# Minibinder substitutions against hemerythrin

The target is bacterial hemerythrin.

Target sequence: MKTPDPSKPLGYAPMDAVHAEFDTLVAQALACPDDRLHACLARLQEHLLSHFGQEDDWMRQTAFPAGDCHIEEHGKVLASGVQVLDLVAQGNLAIGRDFAAELERWFPGHADYLDSALAAWMCKRQFGGKPVVLHARKAHV

Starting binder sequence: NELSEEEYKDYLKIRKIIEKYAKKIKKAKSKKEEEKVVEELHKALKPFKDKELIKKAFDDLSDEKRGSIYIFHLFIMYLKEVHRKSQ

The two are predicted to dock like this:
């Protein structure tokens, strides 16, 4: 009850690790006392910035073929989080709980359909004989 | 189903309005376009006085999609527009 079901491992360890942290932070935002809700949501938003930023970087740096809609979804979640933090600071705690619950509902489908493809792509590159190269591939695009 | 017949008719109308504007918000390319979509949504929902019924429709539509970031974002923007117009 206090925590949603754990996110299914996708087989790419860096992604699986951040997904586990997401699960913890969402559960904390759902369960925490009202006077800690803004702080819990701020930690969740900070996590999402890092988490989605890392995945977006992987997609851009490896030229992942189907990245555009994935990155768009990440951007909308981040934009919503900014608005939610503002509303919670103004006293609307209900929207803060709603955001955490919405993320809990949304994440399995996002992971199953978008992140799983990215995880498989990253695993092929890791085991295909070349390491993932983190450099400015998008600098001349 | 706990809704009266009249509430259910309103609920279905509200659902169709939300679906229409969720598609529009997904297609919006700028903040200005989003603001116009939200202003139109607010006008379309203004005849419906039952705020709990409106929230139920947003929640149900998002639940049917197993969470919809676009519907949730639309809801946030709608709430901010309702507040702005009440000032």
């Amino acid at each position: 009850m206090k925590t949603p079901d754990p996110s299914k491992p996708l087989g790419y360890a860096p992604m699986d690790a951040v997904h586990a942290e997401f699960d913890t932070l969402v559960a904390q935002a759902l369960a925490c006392p009202d006077d800690r809700l803004h702080a819990c949501l701020a930690r969740l938003q900070e996590h999402l910035l890092s988490h989605f930023g890392q995945e977006d970087d992987w997609m851009r740096q490896t030229a992942f073929p189907a990245g555009d809609c994935h990155i768009e979804e990440h951007g909308k979640v981040l934009a919503s989080g900014v608005q939610v933090l503002d509303l919670v600071a103004q006293g609307n705690l209900a929207i803060g709980r709603d955001f955490a619950a919405e993320l809990e509902r949304w994440f399995p489908g996002h992971a199953d359909y978008l992140d799983s493809a990215l995880a498989a792509w990253m695993c092929k590159r890791q085991f295909g004989g070349k390491p993932v190269v983190l450099h400015a591939r998008k600098a001349h695009v | 189903n706990e809704l009266s017949e009249e509430e259910y008719k309103d609920y279905l109308k509200i659902r169709k309005i939300i679906e229409k504007y969720a598609k529009k918000i997904k297609k919006a390319k700028s903040k200005k376009e989003e603001e116009k979509v939200v202003e139109e949504l607010h006008k379309a929902l203004k005849p419906f006085k039952d705020k709990e019924l409106i929230k139920k429709a947003f929640d149900d539509l998002s639940d049917e999609k197993r969470g919809s970031i676009y519907i949730f974002h639309l809801f946030i923007m709608y709430l901010k527009e309702v507040h702005r117009k009440s000032q």

All structures and binding outcomes here are a model's predictions, not measurements.

## R66D/K80H

The double mutant R66D/K80H is predicted to impair binding severely. In the starting design, the binder's loop residue Arg66 shares a backbone hydrogen bond with target Trp106. Binder Lys80, on helix 4, hydrogen-bonds to target Gln83, rests against Leu87 and forms a salt bridge with Asp86.

The mutant cannot be placed reliably on the target. Reversing the loop's charge or losing lysine's reach could each be responsible, and the starting design remains the current lead.

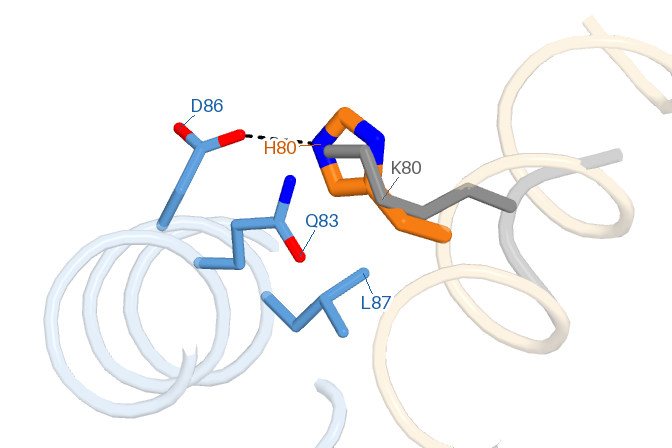
K80H near target Gln83, Asp86 and Leu87, with the old side chain in gray, the new one in orange and target residues in blue. Only one of the repeated predictions is pictured each time, with dashes for its possible hydrogen bonds; the text follows the consensus of the predictions, so the two can differ.

## I76K/K80V

With I76K/K80V, the modelled interaction gets much weaker. Binder Ile76, on helix 4, normally nestles among target Gln83, Val84, Leu87 and Ile95, a largely nonpolar patch where a lysine's charge would probably be costly to bury. Valine at binder position 80 also cannot make lysine's polar contacts. No dependable binding mode emerges, and this mutant cannot separate the two effects.

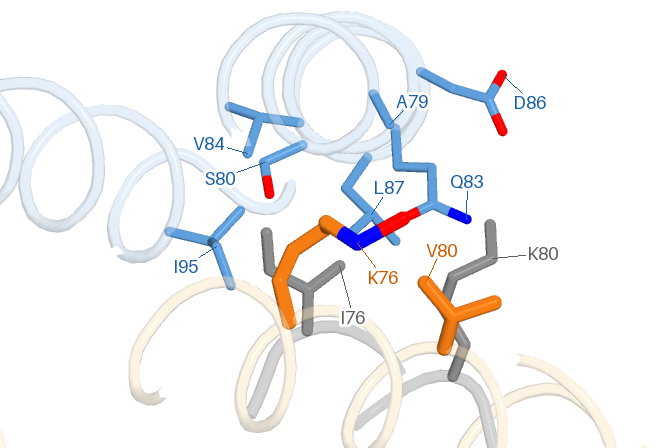
I76K/K80V beside target residues including Gln83, Val84, Asp86, Leu87 and Ile95.

## R66Y

R66Y is inferior to the current lead by the score. The loop's backbone hydrogen bond to target Trp106 disappears, and the tyrosine finds no lasting partner. Binder Ser68 also loses its backbone hydrogen bond to target Glu102, and binder Lys80 its salt bridge to target Asp86. Tyrosine has the same backbone groups as arginine, so the losses suggest that it alters how the loop sits in this design.

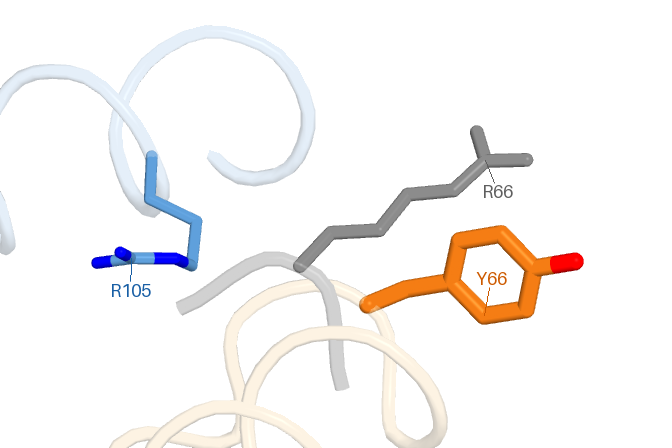
R66Y in the binder's loop, with target Arg105.

## I69L

I69L is expected to reduce affinity. Binder Ile69, at the start of helix 4, fits against target Lys76, Val77 and Trp106. Leucine is the same size and similarly hydrophobic, but it branches one carbon farther from the backbone. The site may therefore be sensitive to shape, although the mutant's placement is too uncertain to show which contact suffers.

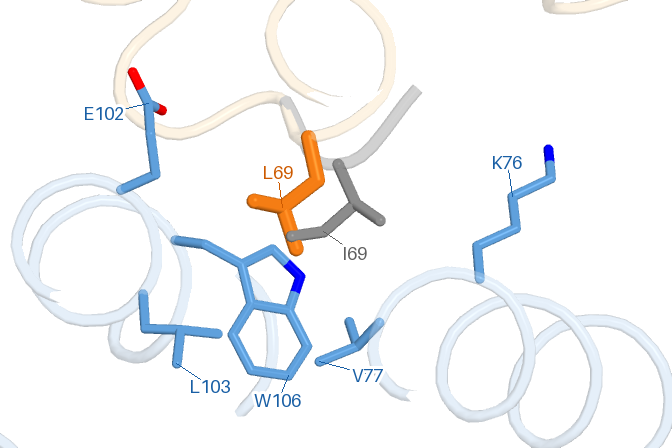
I69L among target Lys76, Val77, Glu102, Leu103 and Trp106.

## I76L

I76L is predicted to be tolerated, with essentially no change. Leucine keeps the contacts with target Gln83, Val84 and Ile95 and trades Leu87 for Ser80. Nearby, binder Lys80 lets go of target Gln83 and Asp86 at no evident net cost. This patch seems to accept either branched hydrophobic side chain, but without a gain the substitution is not carried forward.

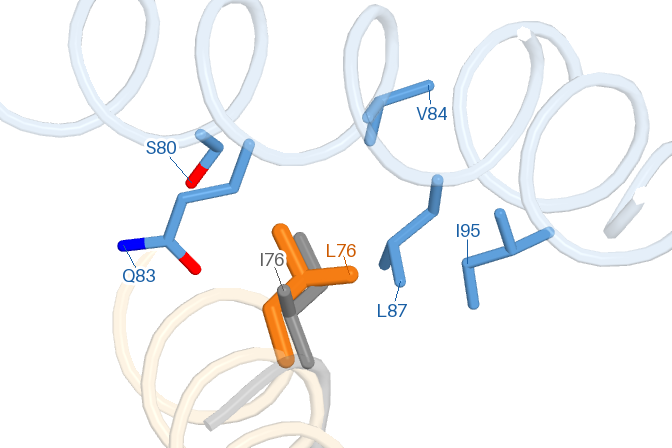
I76L with target Ser80, Gln83, Val84, Leu87 and Ile95.

## Y70R/K80R

Putting two arginines into helix 4, Y70R/K80R, is predicted to be damaging. Binder Tyr70 lies against target Lys76, whereas Arg70 only grazes target Glu72. Binder Arg80 still touches target Gln83, but lacks lysine's hydrogen bond, salt bridge and contact with target Leu87.

Elsewhere, binder Phe72 loses target Val84, while binder His83 gains a hydrogen bond to target Gln90. The losses apparently outweigh that gain, though neither substitution can be blamed alone.

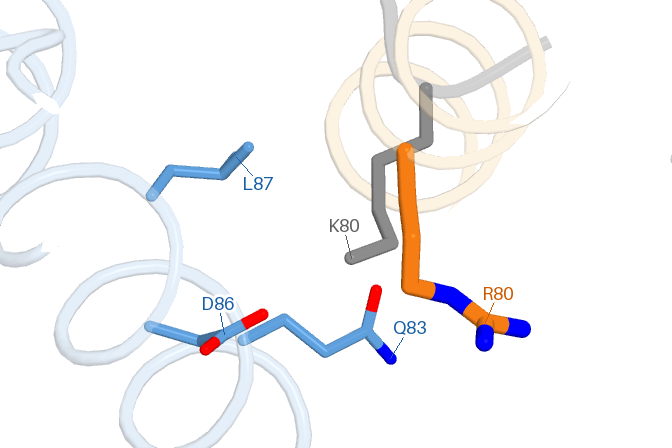
K80R next to target Gln83, Asp86 and Leu87.

## F72H

F72H is far inferior by the score. Binder Phe72 projects from helix 4 into the middle of the interface, surrounded by target Val84, Ile95, Asp98, Phe99 and Glu102. Histidine retains a flat ring but is smaller and more polar, and the model finds no convincing complex for it. A likely reading is that this site needs a large nonpolar surface.

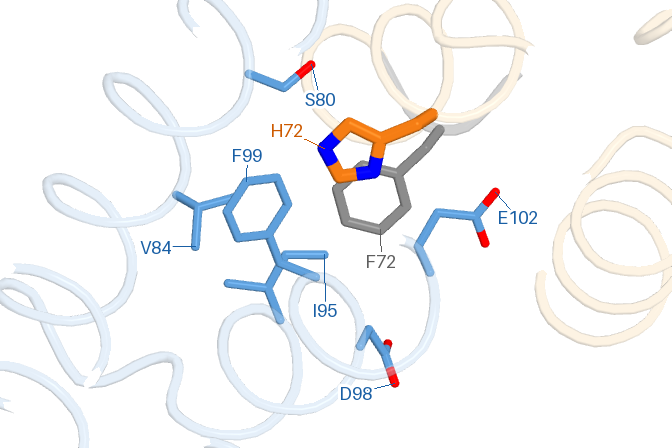
F72H laid onto the current lead's pose, among target residues including Val84, Ile95, Phe99 and Glu102.

## G67K/F72N

G67K/F72N is expected to reduce affinity sharply. Binder Gly67 sits in the loop, just brushing target Glu102, Arg105 and Trp106. Lysine there would restrict the backbone and bring a positive charge near target Arg105, while asparagine replaces binder Phe72's ring with a small polar amide. The mutant has no trustworthy placement. Given F72H, losing the ring could be enough, leaving the lysine's share unknown.

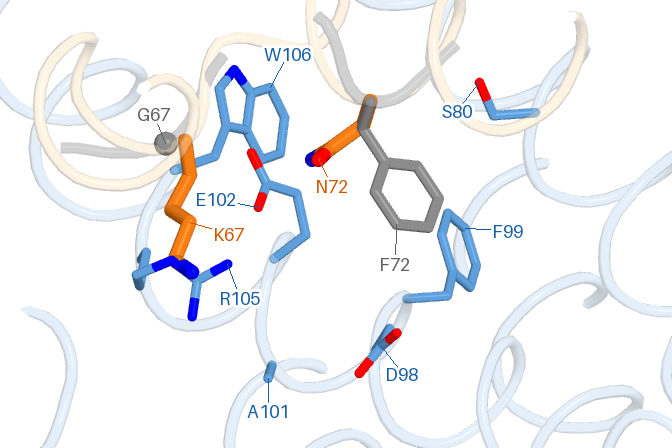
G67K/F72N laid onto the current lead's pose, with target residues including Phe99, Glu102, Arg105 and Trp106.

## E34I

E34I is predicted to improve binding, and this mutant becomes the current lead. Binder Glu34, on helix 2, forms a salt bridge with target Lys76, whereas isoleucine makes no persistent target contact. The binder shifts, and its Asp59 gains a salt bridge with target Arg105 while also approaching the like-charged Glu102. Binder Ser68 loses its hydrogen bond to target Glu102, and binder Ile69 and Phe72 lose target Val77 and Val84, respectively.

Releasing the old salt bridge may let the binder settle more favorably, but these mixed changes do not fully explain the gain.

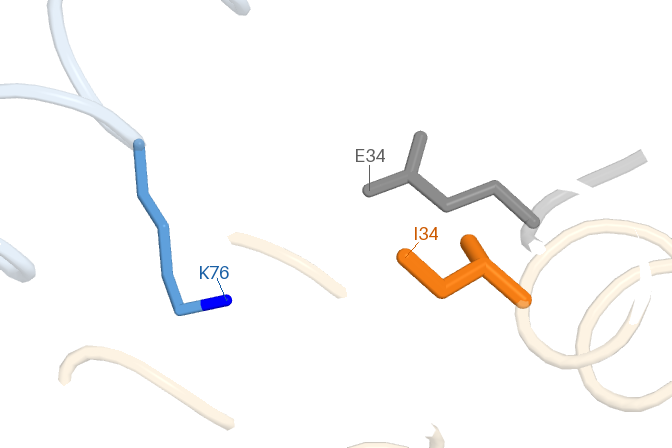
E34I shown with target Lys76.

## R66I/G67F

The modelled interaction gets far weaker with R66I/G67F. In the shifted lead, binder Arg66 forms a salt bridge with target Asp112, and binder Gly67 lightly touches target Arg105 and Trp106. Isoleucine cannot supply that charge pairing, and phenylalanine may crowd a loop that had no side chain at that spot. Both explanations are tentative because the mutant's binding mode is unresolved.

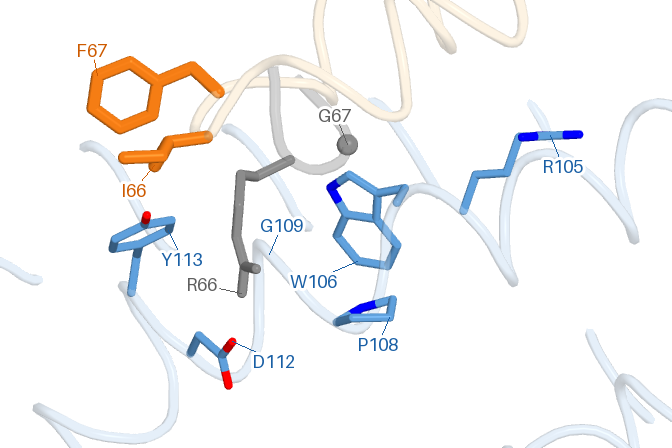
R66I/G67F laid onto the current lead's pose, near target residues including Arg105, Trp106 and Asp112.

## R66V

R66V alone is predicted to be highly damaging. It removes the side chain that pairs with target Asp112, and again no reliable complex results. Binder Gly67 is intact this time, so a change at position 66 is sufficient for a large predicted loss. Valine is short and has no side-chain hydrogen-bonding group, and its branching close to the backbone may also suit the loop poorly.

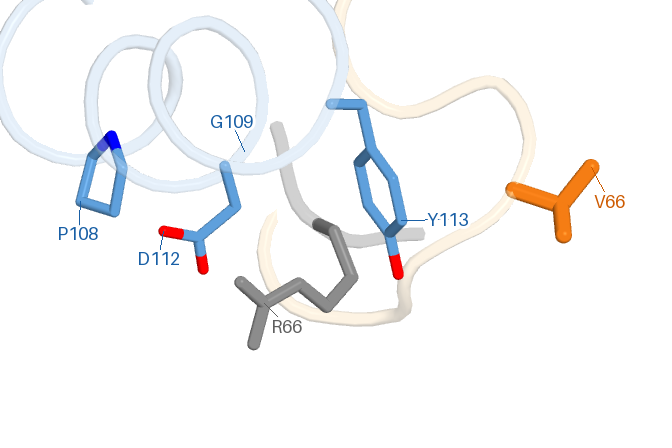
R66V laid onto the current lead's pose, beside target Pro108, Gly109, Asp112 and Tyr113.

## F72H/I76R

By the score, F72H/I76R is greatly inferior to the current lead. Binder Phe72 now sits against target Val77, Phe99, Glu102 and Leu103, and binder Ile76 also touches target Phe99. The substitutions bring a polar ring and a positive charge to this mostly hydrophobic surface, and the model cannot settle on a placement. The result echoes F72H in the starting design, though arginine's own effect is not isolated.

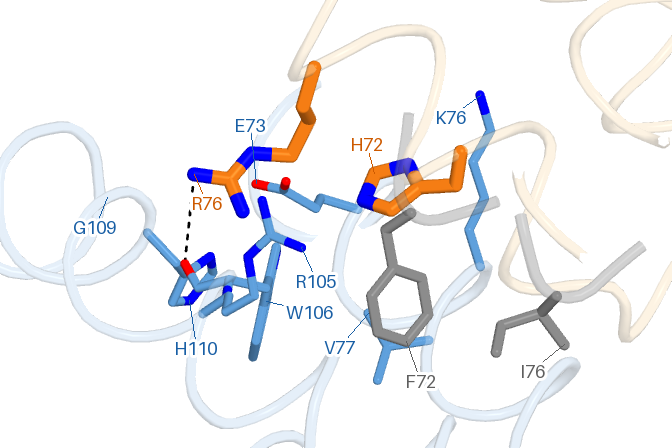
F72H/I76R with target residues including Glu73, Lys76, Val77 and Trp106.

## F75M

A large drop in affinity is expected from F75M. Binder Phe75, on helix 4, lies across target Asp98 and Glu102, while methionine only skims target Ile95. The binder shifts again: its Ile69 and Phe72 regain target Val77 and Val84, its Lys29 pairs with target Glu72, and its Asp59 loses the salt bridge to target Arg105.

This partly reverses the changes seen with E34I, suggesting that the rigid ring supports that arrangement better than a flexible chain does.

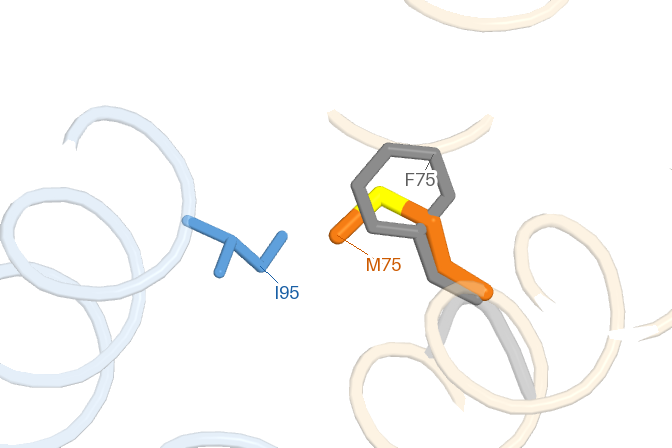
F75M near target Ile95, with the current lead laid onto the mutant's pose.

## K80V

K80V is predicted to be advantageous and joins E34I in the current lead. Before this substitution, binder Lys80 already lacks its original polar partners and simply leans on target Leu87. Valine preserves that contact with a compact, uncharged side chain, plausibly a better match for leucine.

Binder Met77 also gains contact with target Ser80, and binder Arg84 hydrogen-bonds to target Gln83. In hindsight, I76K looks the likelier problem in I76K/K80V, although that mutant was built on a different lead.

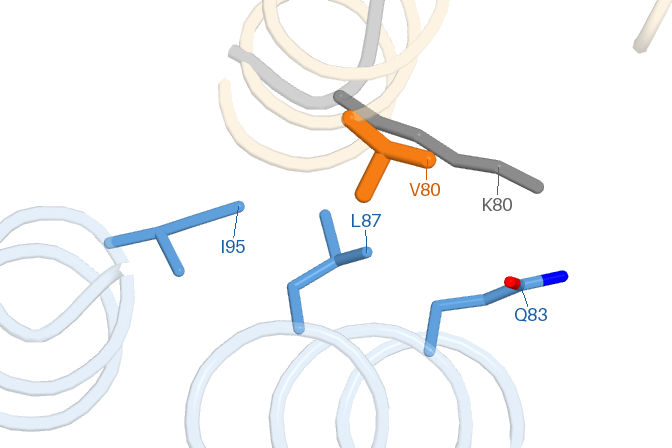
K80V alongside target Gln83, Leu87 and Ile95.

## Y70W/F72E

Y70W/F72E is predicted to impair binding heavily. In the current lead, binder Tyr70 touches target Lys76, and binder Phe72 is enclosed by target Val77, Phe99, Glu102, Leu103 and Trp106. Glutamate would put a negative charge among hydrophobic residues and beside another acid. That fits the other losses at position 72, but with no credible structure for the mutant, the bulkier tryptophan may share the blame.

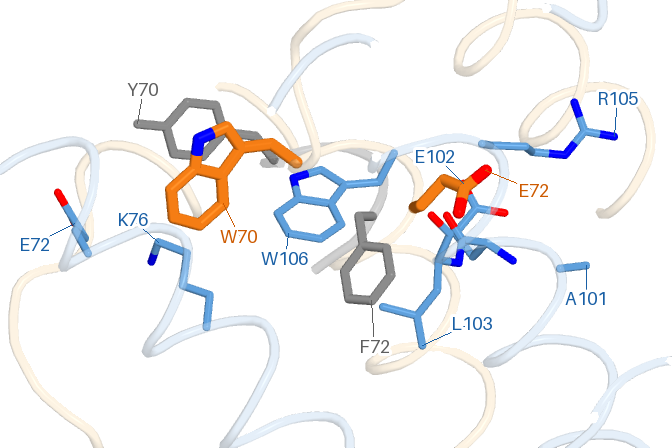
Y70W/F72E laid onto the current lead's pose, with target residues including Lys76, Glu102, Leu103 and Trp106.

## I25L

I25L leaves the modelled interaction about as strong as before. Binder position 25 lies in helix 1, and neither isoleucine nor leucine makes sustained contact with the target. A neutral result is reasonable for a conservative swap away from the interface, and the current lead keeps Ile25.

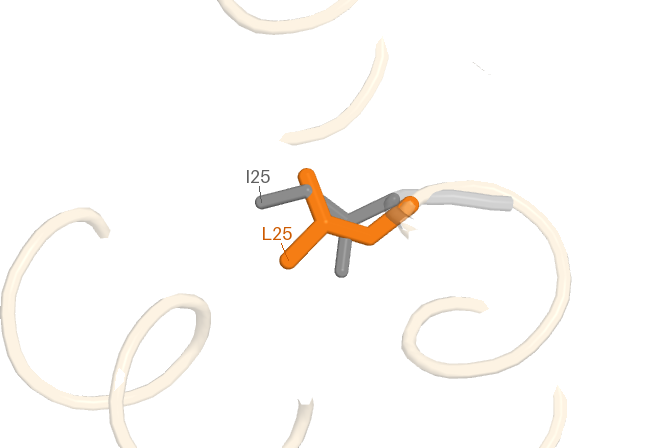
I25L in the binder, with no target residue close enough to be drawn.

## E19L/R66Y

E19L/R66Y is expected to enhance affinity, and both substitutions are kept. Binder position 19, in helix 1, has no stable target contact before or after. Binder Arg66 by now only brushes target Arg105, Gly109 and Asp112, whereas tyrosine settles against target Pro108, Gly109, Asp112 and Tyr113 and hydrogen-bonds to Asp112. Binder Ser62 and Val80 gain contacts with target Arg105 and Gln83, respectively.

The tyrosine's contacts offer a plausible explanation, but a contribution from E19L cannot be excluded. R66Y alone is inferior by the score in the starting design, so its value may depend on the shifted pose or the accompanying substitutions.

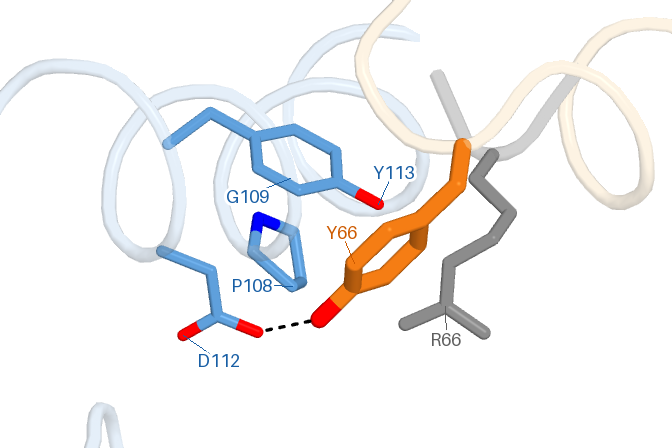
R66Y with target Pro108, Gly109, Asp112 and Tyr113.

## E19L/E34I/R66Y/K80V

The best design overall carries E19L/E34I/R66Y/K80V. It is far superior to the start by the score, and its interface is predicted with confidence.

Final binder sequence: NELSEEEYKDYLKIRKIILKYAKKIKKAKSKKEIEKVVEELHKALKPFKDKELIKKAFDDLSDEKYGSIYIFHLFIMYLVEVHRKSQ

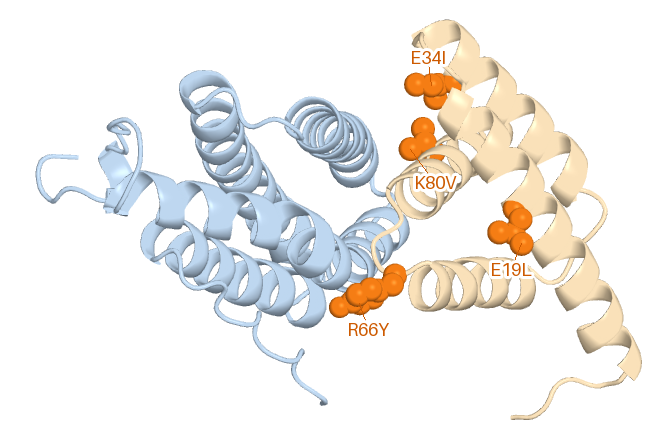
The whole final complex, with the target in pale blue, the binder in pale orange and side chains that differ from the start as orange spheres.

## What this target wants from a binder

The predictions favor a binder that lays the hydrophobic face of helix 4 along the target's helices. Binder Phe72 is central, meeting target Val77, Phe99, Glu102, Leu103 and Trp106. Around it, the binder does better with isoleucine than leucine at 69, phenylalanine than methionine at 75, and valine than lysine at 80. Position 76 accepts isoleucine or leucine, at least in the starting pose.

Polar contacts flank this core. On helix 3, binder Lys55 pairs with target Asp98, binder Asp59 and Asp63 with target Arg105, and binder Ser62 with target Glu102, though no mutant tests them directly. In the final setting, the favored loop has a tyrosine at 66 that reaches target Asp112 and Tyr113, and it retains Gly67. At binder position 34, isoleucine is preferred even at the cost of a salt bridge.

The predictions argue against polar or charged residues at binder position 72, probably against positive charge at 76, and against short branched side chains at 66. They also favor judging each substitution in its current setting, because a shift in pose changes the partners a side chain can reach.